Side-chain edits in a minibinder against a Rhodococcus PAS domain

A phenylalanine, lying on a strand among aliphatic side chains, was the most distinctive residue of the site on the target, a PAS domain-containing protein from Rhodococcus. Every structure and binding outcome described here was computed rather than measured.

The target sequence was: MESIPHAISVHDRERNVVFSNPACAALIGYGADEFANLDHEQLFHPDDAALWGTMLARVLSQESPSATAHLRIRHREGHWIWVLVAASTFTAGTERLVALVLQDESDMIWGNPTAARQPIR

The starting minibinder was: SEDEELAKELEKQGEELYEEYKKIMGGKEVESVFKEFLKLLSKAKGKEIVKVFEIYKAALKALITVYELNN

Predicted starting complex, target first:
Amino acid sequence: MESIPHAISVHDRERNVVFSNPACAALIGYGADEFANLDHEQLFHPDDAALWGTMLARVLSQESPSATAHLRIRHREGHWIWVLVAASTFTAGTERLVALVLQDESDMIWGNPTAARQPIR
Amino acid sequence: SEDEELAKELEKQGEELYEEYKKIMGGKEVESVFKEFLKLLSKAKGKEIVKVFEIYKAALKALITVYELNN
């Protein structure tokens, strides 16, 4: 049984995580305290860092009110996990923030032994 | 204190939202967000109290958006 809630995080204009649910830590194999102490910018694959930064900037500036991207994040054990990230912007008081929902794509993309599914490149 | 009274009111409103969103998406997704909201609310002071509540509402809206895309 692998029914895990979607991972949700909220980021400010300085790219700090100001909210995360427990699914964020669980997604990458950390305990909640360990996850809170991570350097969250280092979790993204180096080749994806520019895409991540551009996505946040465009959503925060409202050039695009929402965005999606496939990004890789590093698991505690050292391997990369593909996630679909859905980003949208909102206002909390006078601050503009970005809410993210992260969906683990590992099993749905690569784990199926049948030929019925189209692989994601 | 005024902070304590505001936090109790927003906790009540947050629980009402939890029950409403649970009817839509099921309890597991909403509970994980609601628990984190309560944790942050317990530590919040002054202007942070309302900010934490606004963030909670945004997290719920993000979930419902993804839920609707998947269903």

The binder's second and third helices met at that phenylalanine, Phe19, touching it through Glu36, Leu40, Ile55 and Ala59. Polar links joined binder Glu29, Ser32, Lys51 and Asn70 to target His6, Asn21, Glu95 and Gln103, respectively. Each mutant was made from, and compared with, the best design so far.

Predicted affinity following Glu29→Arg/Leu40→Ile turned out lower. Glu29 had hydrogen-bonded to target His6, and Leu40 had rested against Phe19. The mutant could not be placed reliably, so neither edit could be singled out.

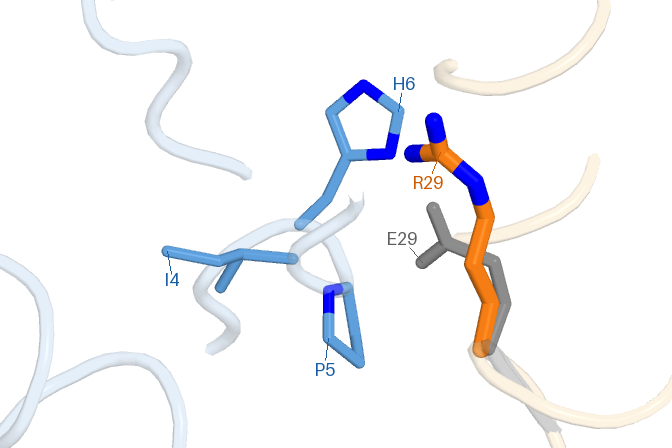
Glu29→Arg, laid onto the earlier pose, with the old side chain gray, the new one orange and target Ile4, Pro5 and His6 blue. Each close-up shows one of several predicted models, with close polar atoms joined by dashes; the description keeps to bonds found in a majority of the models.

Binding to the target after Lys51→Arg improved greatly in the prediction, and the edit was carried forward. Both residues formed a salt bridge with target Glu95, so the contacts alone did not explain the gain. Arginine's broad guanidinium group may have met the carboxylate with better geometry.

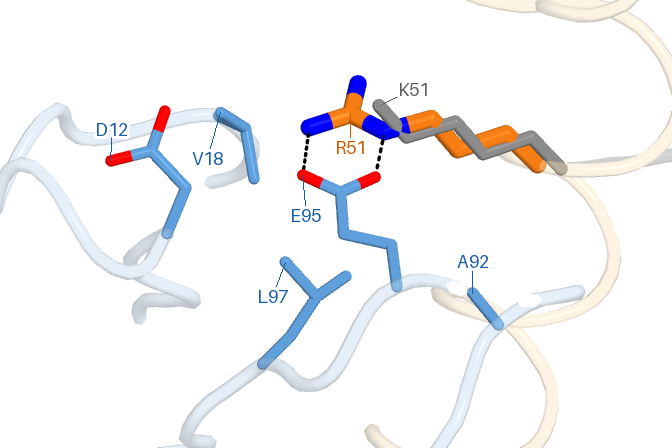
Lys51→Arg beside target Asp12, Val18, Ala92, Glu95 and Leu97.

Binding after Glu36→Asp was predicted to be much weaker. Glutamate had lain against target Phe19 and Ser20, whereas aspartate, a methylene shorter, only grazed Phe19, Asn21 and Pro22. The binder shifted and its Glu29 lost hydrogen bonding to target His6, suggesting that reach at position 36 helped seat the second helix.

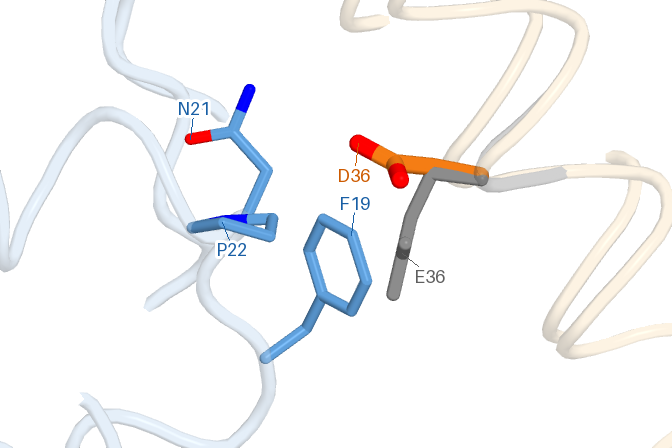
Glu36→Asp near target Phe19, Asn21 and Pro22, with the old binder laid onto the new pose.

The modeled complex suggested that Ala59→Ile loosened binding considerably. Isoleucine extended alanine's contact with target Phe19 to Ile8 and Val10, but binder Ser32 lost target Pro5 and Asn21, and binder Val33 left Phe19. The added bulk may have come at the second helix's expense.

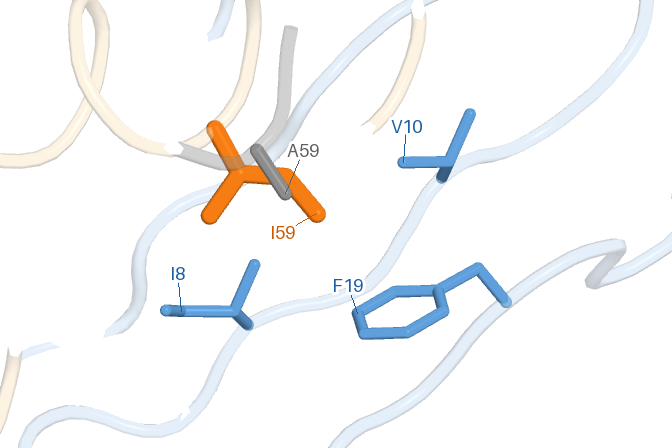
Ala59→Ile with target Ile8, Val10 and Phe19.

Computed affinity following Ala62→Leu/Leu69→Ala came out lower. Leu62 settled against target Ala99, Leu100 and Val101, a strand that alanine had scarcely reached, while neither residue at position 69 made steady contact. Binder Glu29 lost its hydrogen bond to the target His6 backbone, but the cost could not be assigned to either edit.

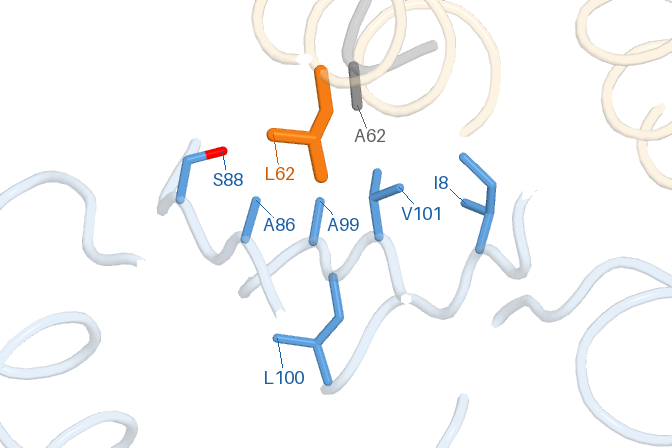
Ala62→Leu among target Ile8, Ala86, Ser88, Ala99, Leu100 and Val101.

After Ser32→Glu/Glu36→Asp/Ile55→Met, predicted binding was sharply reduced. Position 32 lost its hydrogen bond to target Asn21, Asp36 gave up Phe19 and Ser20, and Met55 kept Val10, Phe19 and Phe90 but missed Leu97. The binder shifted, as it had with Asp36 alone, so the other edits were not necessarily harmful.

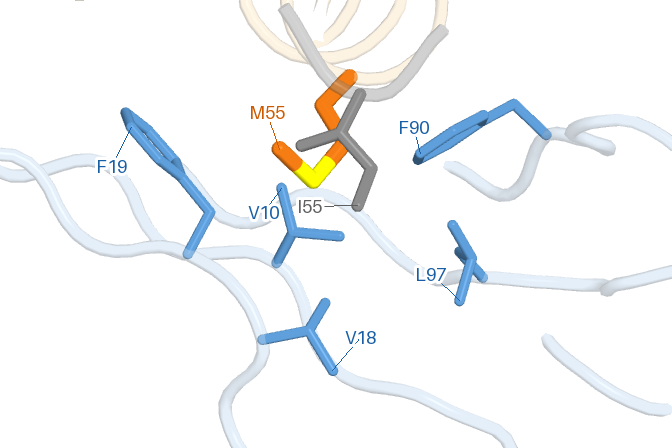
Ile55→Met with target Val10, Val18, Phe19, Phe90 and Leu97.

Binding after Ile55→Val/Ala58→Ile/Ala59→Met was expected to be far weaker. The original residues had together covered target Val10, Phe19, Phe90 and Leu97. Enlarging adjacent alanines might have crowded this patch, but no dependable placement emerged to show it.

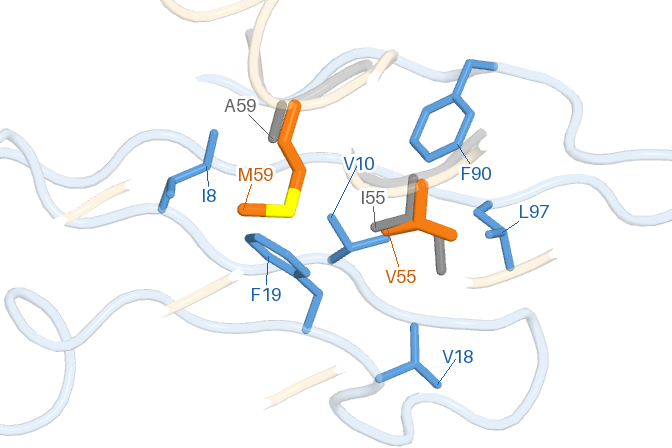
Ile55→Val/Ala59→Met, laid onto the earlier pose, near target Ile8, Val10, Phe19, Phe90 and Leu97.

Modeling indicated that Arg51→Asp/Ile55→Leu/Thr65→Tyr greatly loosened binding. Arg51 had paired with target Glu95 and Ile55 had occupied the hydrophobic patch, while Thr65 had lacked a steady partner. Repulsion between Asp51 and Glu95 was a plausible contributor, although the mutant's position on the target was uncertain.

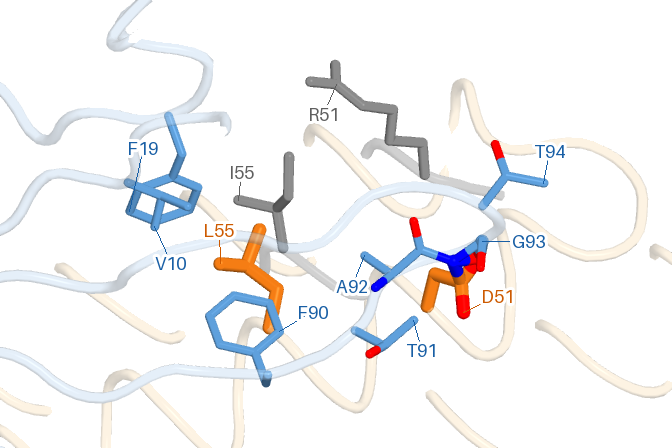
Arg51→Asp/Ile55→Leu near target Val10, Phe19, Phe90, Thr91 and Ala92.

Predicted affinity following Arg51→Trp turned out much lower. Tryptophan lay against target Val18, Ala92 and Leu97, but the salt bridge to Glu95 disappeared and binder Val33 left target Phe19. Hydrophobic contact apparently could not replace the charge pair.

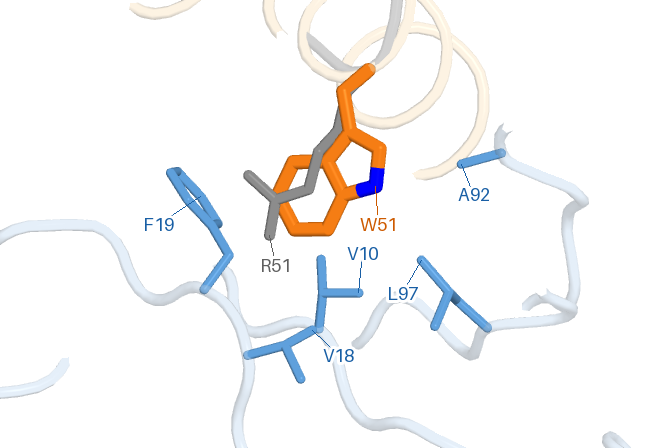
Arg51→Trp near target Val18, Ala92 and Leu97, with the old binder laid onto the new pose.

Binding to the target after Ala59→Ile/Leu69→Ile fell steeply in the prediction. Ile59 reached target Ile8 as well as Phe19, and Ile69 found Thr68 and Leu84 where leucine had made no lasting contact. However, binder Glu29 and Ser32 parted from target Pro5, and Glu29 lost its bond to the His6 backbone, again pointing to a disturbed second helix.

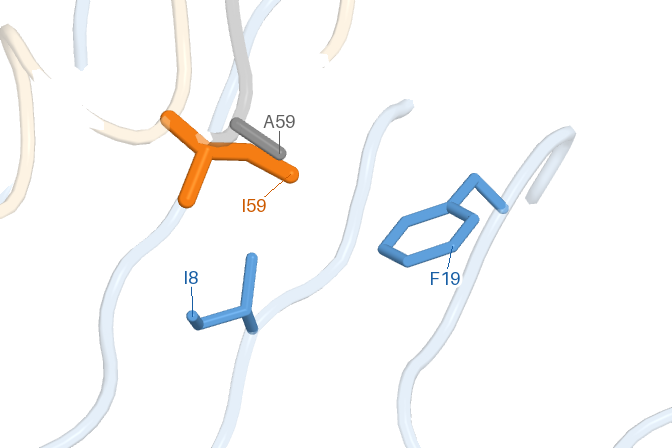
Ala59→Ile with target Ile8 and Phe19.

Computed binding after Glu29→Pro/Leu69→Phe was weaker. Proline gave up glutamate's hydrogen bonding to target His6 and only brushed Pro5, while Phe69 gained just a glancing contact with target Leu84. The missing polar anchor was a likely cause, though it was not isolated.

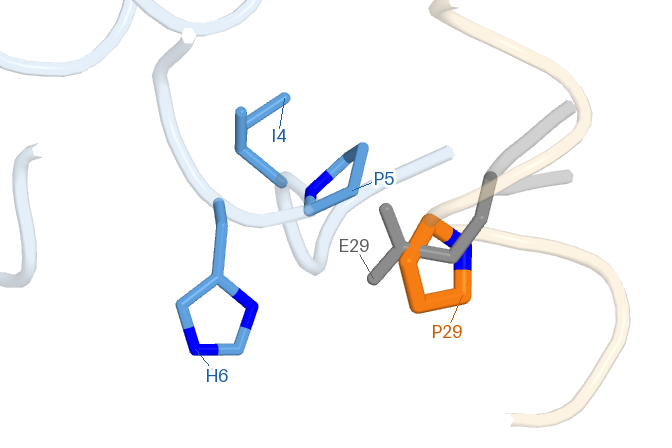
Glu29→Pro beside target Ile4, Pro5 and His6.

The modeled complex suggested that Ala59→Ile/Ala62→Leu tightened binding greatly, and both edits were kept. Ile59 again spanned target Ile8, Val10 and Phe19, while Leu62 replaced alanine's marginal contacts with packing across Ala86, Ala87, Ala99, Leu100 and Val101. Binder Leu69 also gained target Thr68. Binder Ser32 and Val33 lost the same contacts as with Ile59 alone, so leucine's coverage of the nonpolar strands appeared to outweigh that cost. Its poorer showing alongside Ala69 could have reflected a need for Ile59, Leu69 or both.

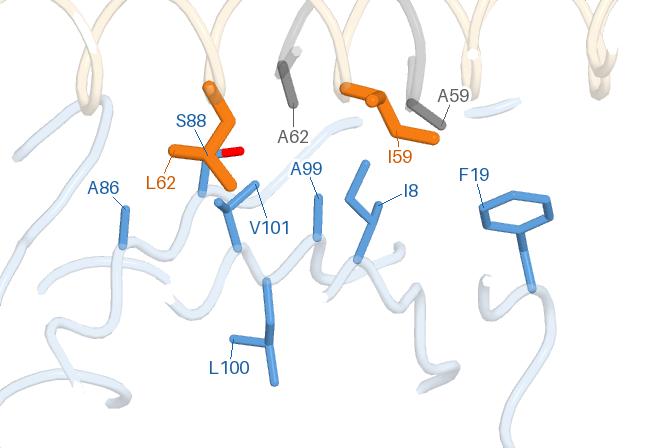
Ala59→Ile/Ala62→Leu with target Ile8, Phe19, Ala86, Ser88, Ala99, Leu100 and Val101.

Predicted affinity following Lys28→Thr/Glu36→Gln/Thr65→Val proved higher, making this the best design so far. Thr28 dropped a faint contact with target Ser3, Gln36 stayed on Phe19, and Val65 skimmed Thr68 as well as Ser66. Binder Ile55 gained contact with target Phe19. No single edit could be credited, but position 36 seemed not to need a charge when its length was preserved.

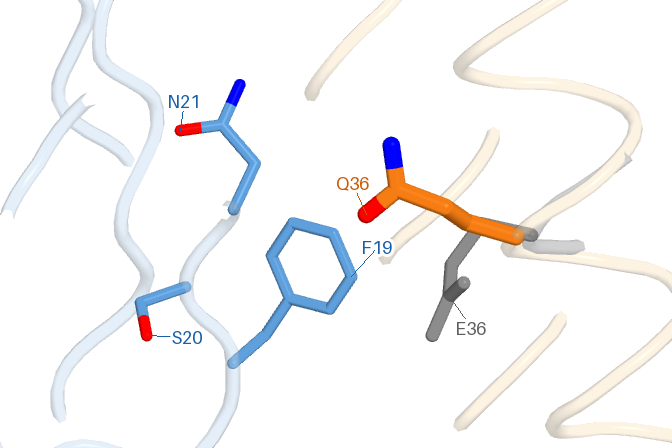
Glu36→Gln beside target Phe19, Ser20 and Asn21.

After Leu69→Met, modeled binding was essentially unchanged, and leucine was retained. Methionine kept target Thr68 and Leu84 but lost Arg121, suggesting that this last contact mattered little.

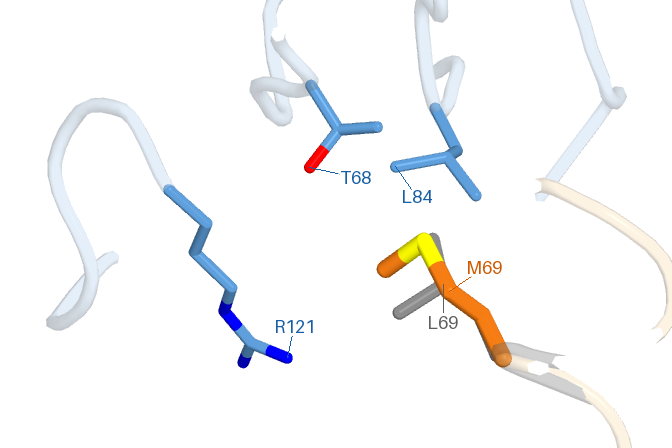
Leu69→Met with target Thr68, Leu84 and Arg121.

Binding after Glu29→Arg/Gln36→Met/Leu62→Asp was predicted to be far weaker, and the binder shifted. Arg29 lost hydrogen bonding to target His6, and Met36 touched Ile8 instead of Phe19. Asp62 hydrogen-bonded to target Ser88 but abandoned Ala99, Leu100 and Val101, while binder Ile55 and Leu63 also lost hydrophobic contacts. A carboxylate on this nonpolar surface was probably costly, though any of the edits could have contributed.

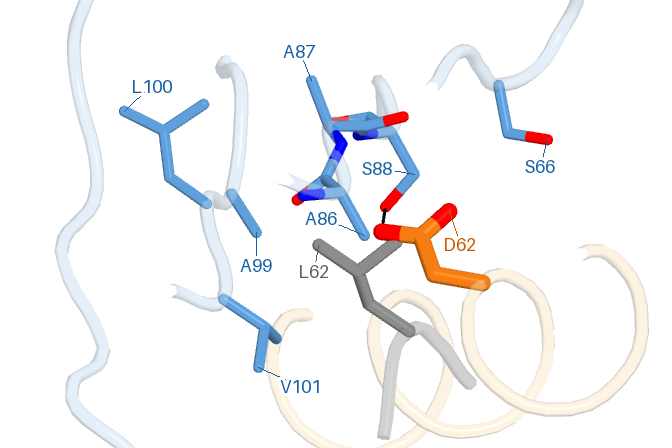
Leu62→Asp among target Ala86, Ala87, Ser88, Ala99, Leu100 and Val101.

The model indicated that Leu62→Ala loosened binding severely. Of the target patch that leucine had covered, alanine retained only Val101, and binder Arg51 lost contact with target Ala92. This single edit supported the inference that the design depended on hydrophobic bulk at position 62.

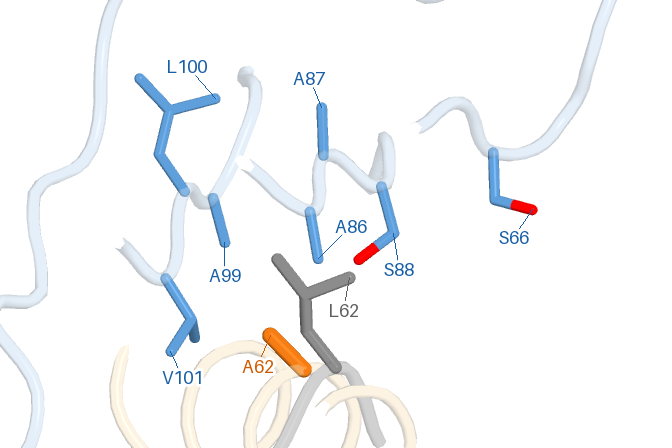
Leu62→Ala among target Ala86, Ala87, Ser88, Ala99, Leu100 and Val101.

The best design overall carried Lys28→Thr/Glu36→Gln/Lys51→Arg/Ala59→Ile/Ala62→Leu/Thr65→Val. It was predicted to bind far better than the start, with a confidently modeled interface.

Its sequence was: SEDEELAKELEKQGEELYEEYKKIMGGTEVESVFKQFLKLLSKAKGKEIVRVFEIYKAILKLLIVVYELNN

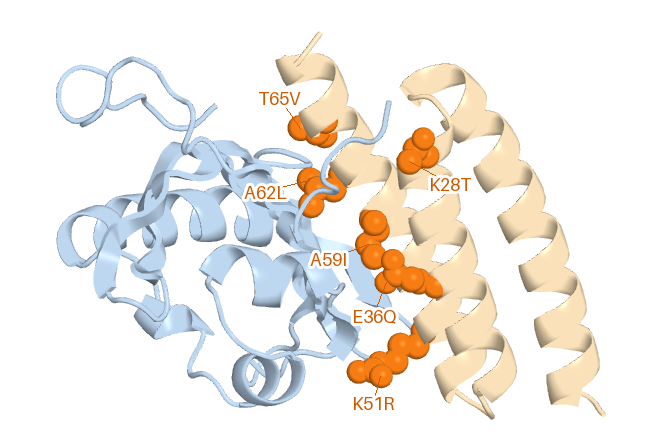
The final complex, with the target pale blue, the binder pale orange and side chains that differ from the start as orange spheres.

Taken together, the predictions favored a hydrophobic third helix laid across the target's strands. Binder Leu62 covered the patch from target Ala86 and Ala87 across to Val101, while binder Ile55, Ala58 and Ile59 lined the region around target Phe19 and Phe90, with Ile59 favored only alongside Leu62. Binder Leu63 and Val66 continued this face, and position 69 accepted leucine or methionine. On the second helix, Leu40 and a glutamine or glutamate at position 36 reached target Phe19.

Around this core, the models favored binder Arg51 against target Glu95, and retained hydrogen bonds from binder Glu29 and Asn70 to target His6 and Gln103. They most clearly disfavored aspartate at binder position 36, tryptophan at 51, and isoleucine at 59 with only alanine at 62. Less directly, combined edits argued against replacing Glu29 with arginine or proline, or placing an acid at position 51 or 62.